# Minibinder variants against Cys-tRNA(Pro)/Cys-tRNA(Cys) deacylase

The target is Cys-tRNA(Pro)/Cys-tRNA(Cys) deacylase.

Target sequence: MVEGNRRRYNAHMSKAKHVSETPATQFLRRNKVEFGEHPYDYVEHGGTEESARQLGVDEHRVVKTLVMEDEHSKPLIVLMHGDRTVSTKNLARQTGAKRIEPCKPEVANRHSGFLVGGTSPFGTKKAMPVYVESSILDLDTIYLNGGRRGYLVSIRPSVLTELLRAKPVQCASVD

Starting binder: MSIVDWVRLYLKTWGAADYLRVFLKNNFKKMTPEERRRADEAVQEFIRRNGDRFREPFERIKRQ

Folding the sequences together gives this model.
Amino acid sequence: MVEGNRRRYNAHMSKAKHVSETPATQFLRRNKVEFGEHPYDYVEHGGTEESARQLGVDEHRVVKTLVMEDEHSKPLIVLMHGDRTVSTKNLARQTGAKRIEPCKPEVANRHSGFLVGGTSPFGTKKAMPVYVESSILDLDTIYLNGGRRGYLVSIRPSVLTELLRAKPVQCASVD
Amino acid sequence: MSIVDWVRLYLKTWGAADYLRVFLKNNFKKMTPEERRRADEAVQEFIRRNGDRFREPFERIKRQ
């Protein structure tokens, strides 16, 4: 009786509730941001399509965090809908850069302090300018990487502008 | 590094699919026919190993 109840309680607690902290969740908690936690079964190269499918959410609400660099190799972050890609030409124009390109994976890892596929805009190792596709700010709830592969957090988009001072841009490419 | 070397780098890096998509989208029209062929070969090998779900996004980029 007490034994069965204790066993069920322990299995439930260890299975459902314990999620290790990341630099991203530590950053969010330090800043008193309310966020939801959404672990999923990571699939190599599954991208935001797979995480959206597993979580049962619209991929448009799942936000990619991509580390880019300008012509001087200065890093920046762009936040984009999962079902859109980034026009680097449009991004360059709106940031005043001559050109922007995605970082090599090892360079992205070095700047952000995360591994590619688990990159969060929160709690990065180095401070970087953050740009956000403006239509993301019109959503009520968005899902971003929580700082490791197979783990998303959900927030209100206003956190991006208020906490990260993200600058709105229009660089989405439809296809 | 050549454009094909970049494609291979992203393909072999766990979790870099979105970086590859951005790279291809913004560089495909700048490639020579030979570069496009070699990049396509690298992507087709990736699809064989990882599943057909990546085929349609890449075909869309080619149609631009």
């Amino acid at each position: 009786m007490v034994e069965g109840n204790r066993r069920r309680y322990n299995a439930h607690m260890s299975k459902a509730k314990h999620v290790s902290e990341t630099p991203a969740t530590q950053f969010l908690r330090r800043n008193k941001v309310e966020f939801g936690e959404h672990p999923y079964d990571y699939v190599e190269h599954g991208g935001t399509e797979e995480s959206a499918r597993q979580l049962g959410v619209d991929e448009h609400r799942v936000v990619k965090t991509l580390v880019m660099e300008d012509e001087h190799s200065k890093p920046l972050i762009v936040l984009m809908h999962g079902d859109r890609t980034v026009s680097t030409k449009n991004l360059a124009r709106q940031t005043g850069a001559k050109r922007i390109e995605p970082c090599k994976p090892e360079v992205a890892n070095r700047h952000s302090g995360f591994l590619v596929g688990g990159t969060s805009p929160f709690g990065t190792k180095k401070a970087m300018p953050v740009y956000v596709e403006s239509s993301i700010l019109d959503l009520d709830t968005i899902y971003l990487n929580g700082g490791r592969r197979g783990y998303l957090v959900s927030i209100r988009p206003s956190v991006l502008t208020e906490l990260l001072r993200a600058k709105p841009v229009q660089c989405a490419s439809v296809d | 590094m050549s454009i094909v070397d970049w494609v291979r780098l992203y393909l072999k890096t766990w979790g870099a699919a979105d970086y590859l998509r951005v790279f291809l989208k913004n560089n495909f029209k700048k490639m020579t026919p030979e570069e496009r062929r070699r990049a396509d070969e690298a992507v087709q090998e990736f699809i064989r190993r990882n599943g057909d779900r990546f085929r349609e996004p890449f075909e869309r980029i080619k149609r631009q």

All structures and binding outcomes described here are computed predictions, not measurements.

## 1. Y19->W

The starting binder is the first reference. Its Y19, on helix 2, sits against target L66, P102, A108 and V116 and hydrogen bonds to the backbone of target V67. This design substitutes tryptophan.

The mutation is predicted to destabilize the complex severely, and no reliable binding pose emerges. The indole is probably too bulky for this site, and it lacks tyrosine's hydroxyl. Y19 stays.

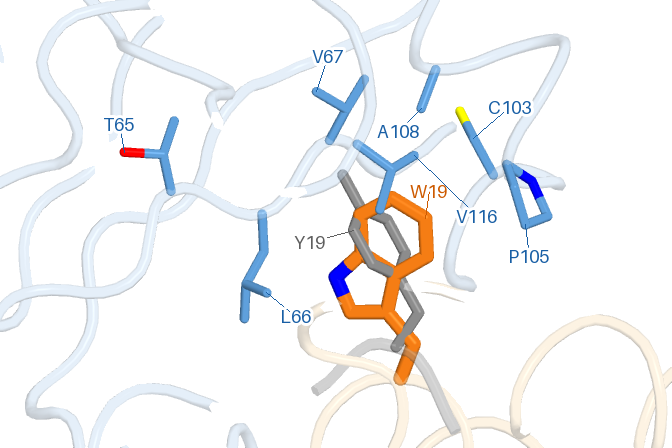
Y19->W near target L66, V67, A108 and V116, with the old side chain in gray, the new one in orange and target residues in blue. These views use one predicted model apiece and draw its polar contacts as dashes; the text follows the consensus of the predictions, so the two can differ.

## 2. L11->Y and F54->Y

Both binder residues meet target H45: L11 on helix 1 through a backbone hydrogen bond, and F54 on helix 4 through packing.

The double tyrosine design scores below the reference and is dropped. Its placement on the target is uncertain. The larger, more polar side chains may disturb packing around H45 or within the binder, but neither mutation can be blamed individually.

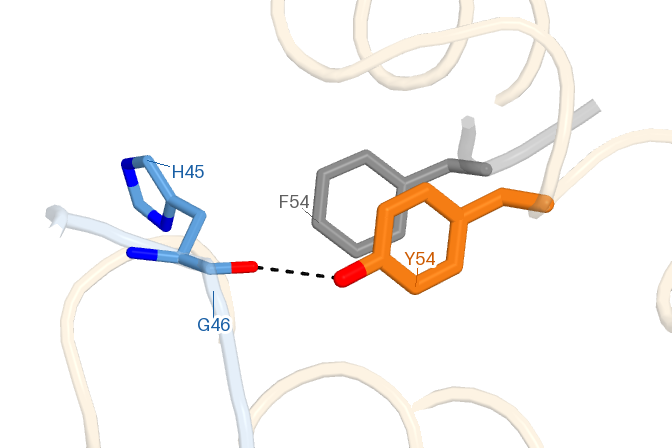
F54->Y beside target H45 and G46.

## 3. Y19->T and N26->T

Two helix 2 residues become threonine. Y19 occupies the site around target L66 and P102, while N26 rests against target T88 and hydrogen bonds to it and to the backbone at V86 and T88.

The calculation strongly disfavors the pair, leaving the reference unchanged. With no dependable pose there are no new contacts to inspect, but threonine is likely far too short to replace tyrosine. This design cannot separate the effect of N26->T.

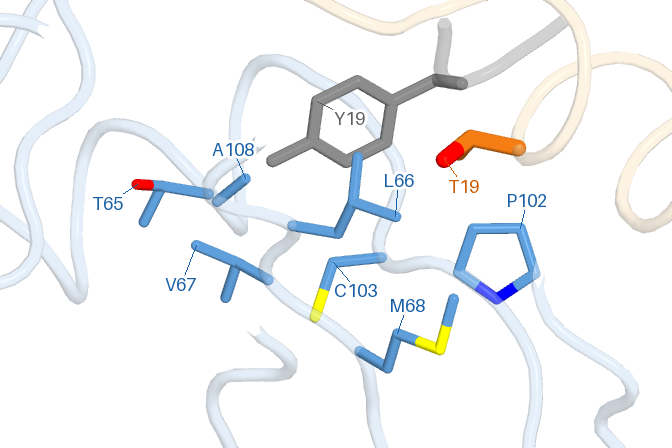
Y19->T with target L66, V67, P102 and A108.

## 4. Y19->M and N26->L

The same positions now receive hydrophobic side chains, replacing the ring that reaches target V67 and the amide that bonds to target V86 and T88.

This is a much poorer predicted binder, and neither mutation is kept. The binder again cannot be placed with confidence. Methionine and leucine cannot reproduce the original hydrogen bonds, which suggests that hydrophobic bulk is insufficient at one or both positions.

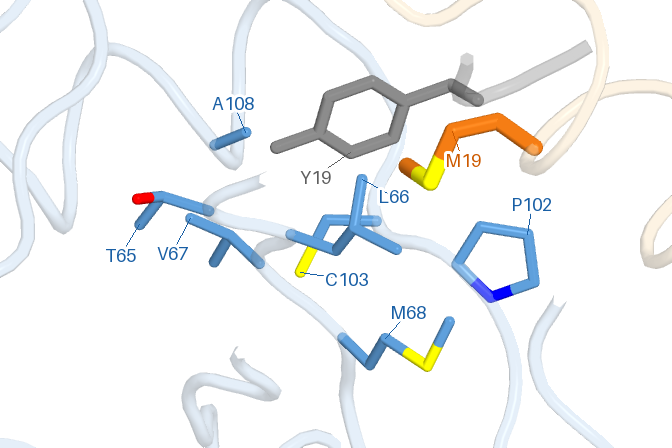
Y19->M among target L66, V67, M68 and P102.

## 5. G15->E

Binder G15 lies in the loop between helices 1 and 2, just grazing target Y42, H45, V116 and G117. Glutamate adds both size and charge.

The design scores below the reference and yields no trustworthy pose, so glycine remains. Plausibly there is little room for a side chain here, or the loop needs a backbone shape that glycine adopts most easily.

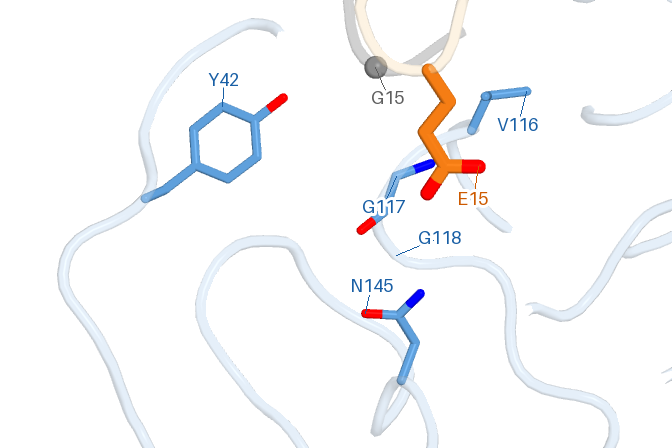
G15->E next to target Y42, V116 and G117.

## 6. W14->P

In the same binder loop, W14 lies against target Y42, E44 and R149. It hydrogen bonds to E44 and, through its own backbone, to R149.

Proline is predicted to stabilize the complex greatly, and this design becomes the reference. P14 still touches target E44, and its backbone now hydrogen bonds to target Y42 and H45, including the H45 backbone. Proline restricts backbone rotation, so it may hold the loop in a suitable shape. Removing the bulky indole may also let the loop settle closer.

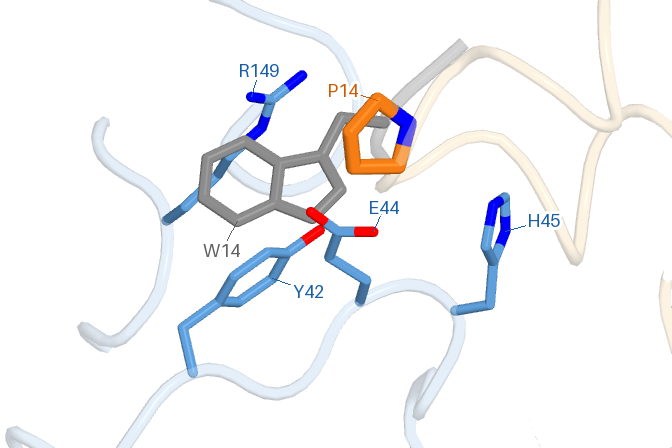
W14->P with target Y42, E44, H45 and R149.

## 7. R53->V

R53, on helix 4, forms a salt bridge with target E50. Valine replaces it with a short, uncharged side chain.

The design scores about level with the reference and is not carried forward. V53 touches target H45, and other contacts shift: binder V22 gains target M68, for example, while binder Y10 loses its bond to the target P102 backbone. Either these changes offset one another or the salt bridge contributes little.

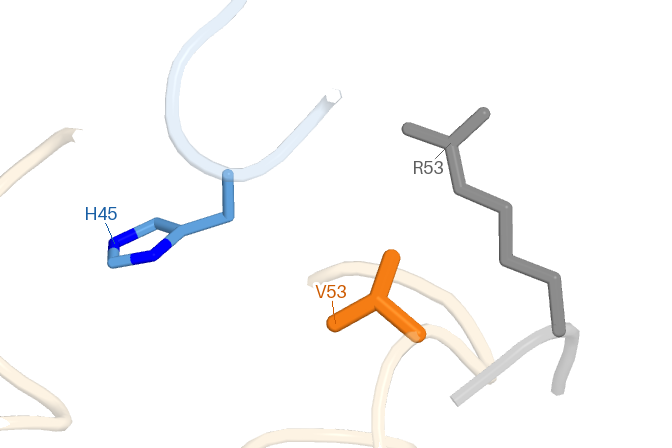
R53->V near target H45, with the old binder overlaid on the new pose.

## 8. W6->I and G15->F

On helix 1, W6 leans on target K104. In the current reference, the backbone of binder G15 hydrogen bonds to target Y42.

Together the mutations give a poorer predicted binder and are discarded. I6 still touches K104, and F15 contacts target Y42, E44, V116, G117 and R149. However, binder L11 and A17 lose target H45, and binder V22 loses target V86. The ring may wedge the binder into a less favorable position, consistent with G15->E, although W6->I could also contribute.

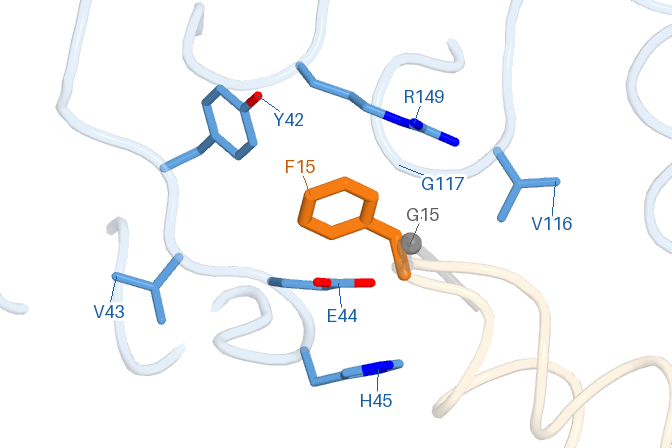
G15->F amid target Y42, E44, V116, G117 and R149.

## 9. Y19->T

This time threonine is tested alone, in the P14 background. Binder Y19 still contacts target L66, P102, A108 and V116 and bonds to the V67 backbone.

The design falls far below the reference in the calculation, so tyrosine is retained. T19 reaches only target P102, while binder Y10 and V22 lose their interactions with that residue. Considered alongside tryptophan and methionine, this suggests a site suited to tyrosine: a flat ring to fill the hydrophobic space, with a hydroxyl positioned to meet the backbone.

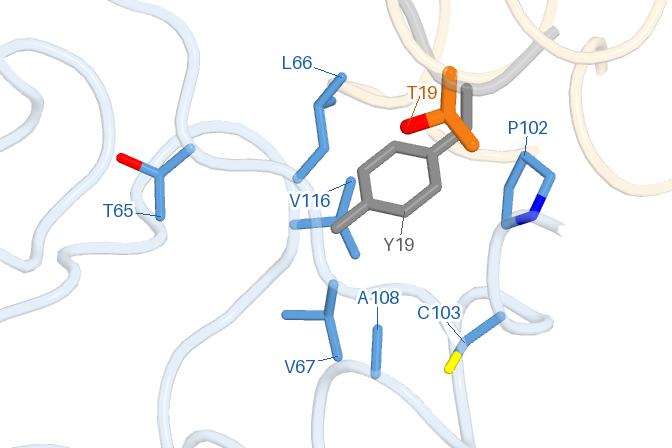
Y19->T with target L66, V67, P102, A108 and V116.

## 10. W6->R and K25->Y

Binder W6 rests on target K104, whereas K25, on helix 2, only skims target T85, S173 and V174.

The calculation favors this pair, and both join P14 in the new reference. R6 forms a salt bridge with target E101 and a hydrogen bond to the P102 backbone, staying against K104 despite their like charges. Y25 lies across target T85, S87, S173 and D175 and hydrogen bonds to S173.

Elsewhere, binder G15 gains a backbone hydrogen bond with target G117, while binder M1 and L11 lose contacts. The added polar interactions and broader aromatic packing are both plausible causes, and their contributions cannot be separated.

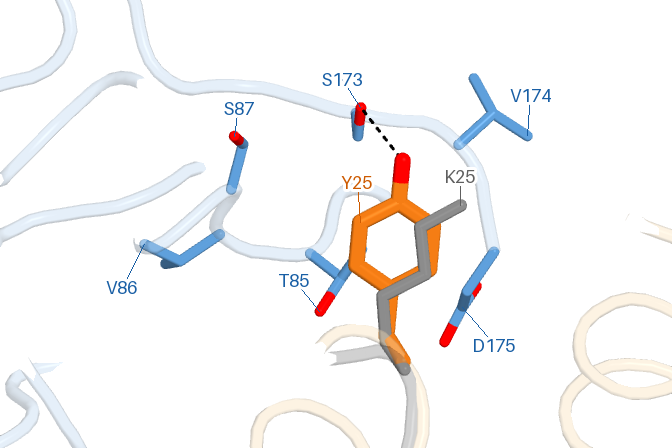
K25->Y alongside target T85, S87, S173 and D175.

## 11. D18->E

D18, on helix 2, touches target K64. Glutamate keeps the negative charge and extends its reach by one carbon.

Predicted binding is essentially unchanged, and the reference keeps D18. E18 makes a salt bridge with K64, but the one between binder R60 and target D175 disappears. The two may cancel, and solvent-exposed ion pairs often add little because water already solvates their charges well.

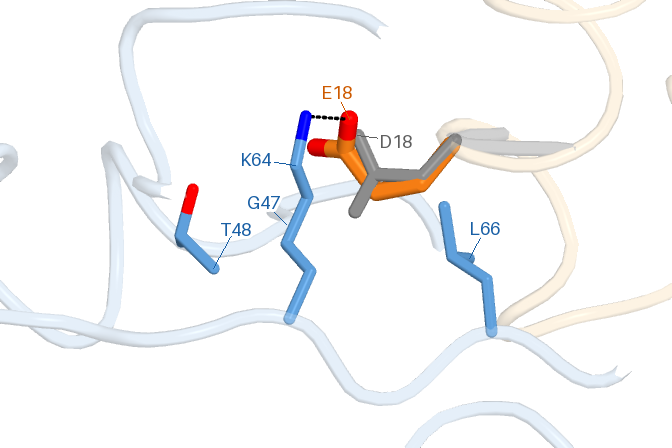
D18->E near target K64 and L66.

## 12. N26->T and I61->H

Binder N26 hydrogen bonds to target T88 and to the backbone at V86 and T88. I61, on helix 4, touches target D175.

The calculation shows no real preference, so the reference stands. T26 keeps a hydrogen bond to T88 but gives up the backbone bonds, and H61 has no persistent target contact. Binder L11 regains its bond to target H45 and binder D18 pairs with target K64, while binder G15 loses its bond to target G117. Both mutated positions appear to have some tolerance, which points to Y19->T as the main problem in design 3.

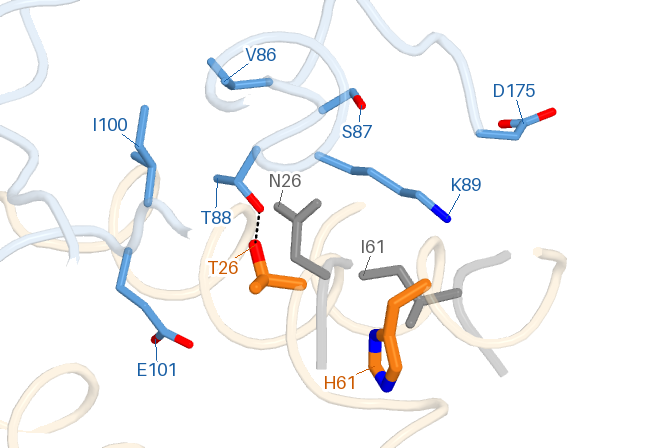
N26->T and I61->H with target V86, T88 and D175.

## 13. G15->I and Y25->N

Binder G15 bonds backbone to backbone with target G117. Binder Y25 covers target T85, S87, S173 and D175.

These mutations are predicted to destabilize the complex substantially, and both are rejected. I15 presses against target V116 and G117 without the backbone bond, and N25 makes only glancing contact with target V86. Binder R6 also loses its bond to target P102, and binder R60 its salt bridge to target D175. Crowding at the loop and loss of the aromatic surface could each explain part of the drop.

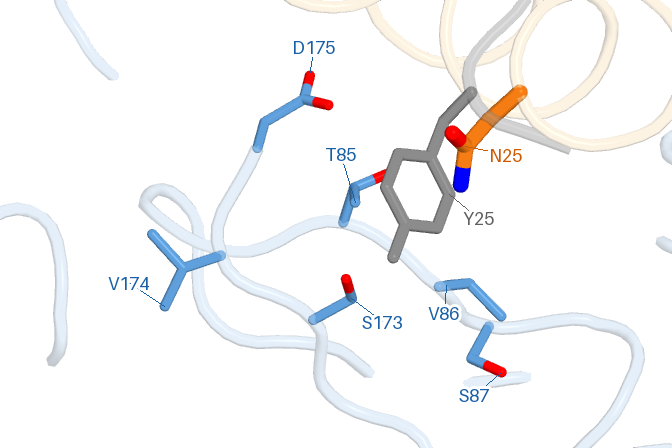
Y25->N beside target T85, V86, S173 and D175.

## 14. A17->L

A17, near the start of helix 2, scarcely reaches target H45. Leucine is a longer hydrophobic side chain.

The design scores above the reference and replaces it. L17 now packs against H45, although binder P14 loses contact with target E44. Leucine probably fills space that alanine leaves open beside the histidine, which binder F46 and F54 also contact.

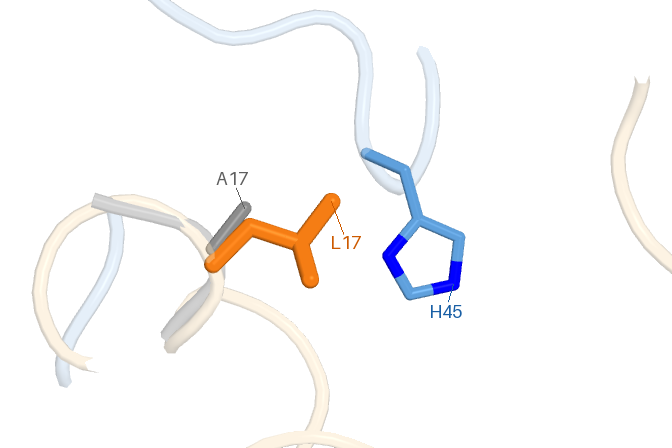
A17->L next to target H45.

## 15. R8->E and L9->I

Both mutations are on helix 1. R8 has no consistent contact with the target, while L9 lies against target K104 and P105.

The pair is neither favored nor disfavored by the calculation and is not adopted. E8 likewise finds no steady partner, and I9 retains only P105. Binder R6 loses its salt bridge to target E101, but also its close approach to the like charge of K104. Those effects may balance, and the charge reversal at position 8 probably matters little because that residue does not engage the target.

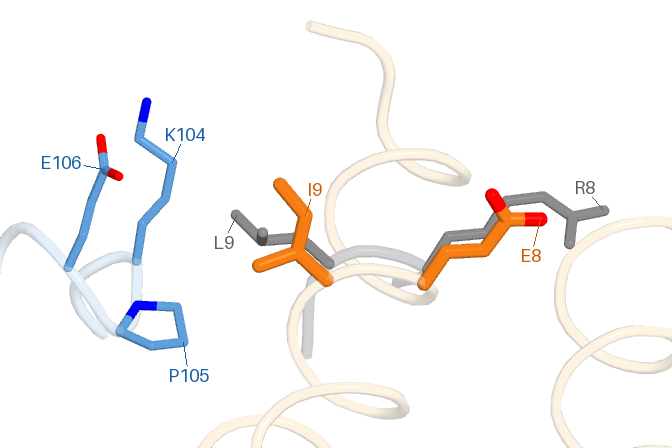
L9->I and R8->E with target K104, P105 and E106.

## 16. F23->V

F23, on helix 2, sits against target P102. Valine is also hydrophobic, but smaller and branched close to the backbone.

The result is a poorer predicted binder, so F23 stays. V23 still touches P102, and binder G15 loses its bond to target G117. Design 12 tolerates that same loss, so the contacts do not clearly explain the outcome. Valine may cover the proline less fully or support the helix less well.

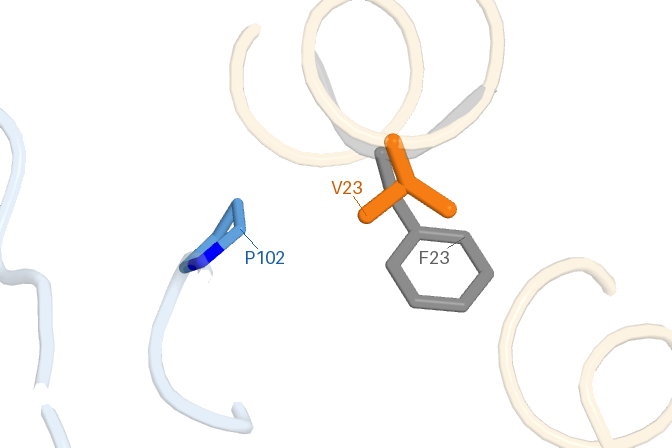
F23->V against target P102.

## The final design and what the target wants

Design 14 is the best overall. It carries W6->R, W14->P, A17->L and K25->Y, has a confidently modelled interface, and is a far better predicted binder than the start.

Final sequence: MSIVDRVRLYLKTPGALDYLRVFLYNNFKKMTPEERRRADEAVQEFIRRNGDRFREPFERIKRQ

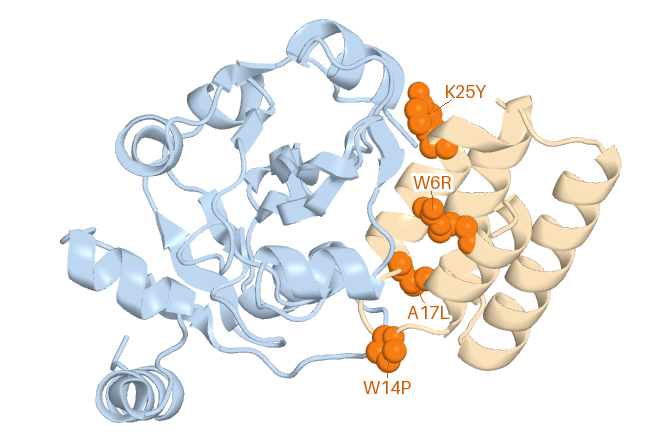
The whole final complex, with the target in pale blue, the binder in pale orange and side chains that differ from the start as orange spheres.

The predictions favor tyrosine at binder position 19, packed among target L66, P102, A108 and V116 and bonded to the V67 backbone. In the preceding binder loop, they favor proline at 14 and glycine at 15, close to target R149 and G117.

Along binder helix 2, they prefer leucine to alanine at 17, against target H45, and phenylalanine to valine at 23, against target P102. Binder R6 and Y25 are favored as a pair, placing a positive hydrogen bond donor by target E101 and P102 and a polar aromatic ring by target T85 and S173. Binder position 26 appears to accept either asparagine or threonine as a partner for target T88. Binder Y10 also bonds to the target backbone, though its importance is untested.

The calculations argue against replacing binder Y19, adding a side chain at position 15 or shrinking F23. Designs that alter the charged residues at binder positions 8, 18 and 53 leave predicted binding about the same, so an extra salt bridge alone should not be expected to improve it.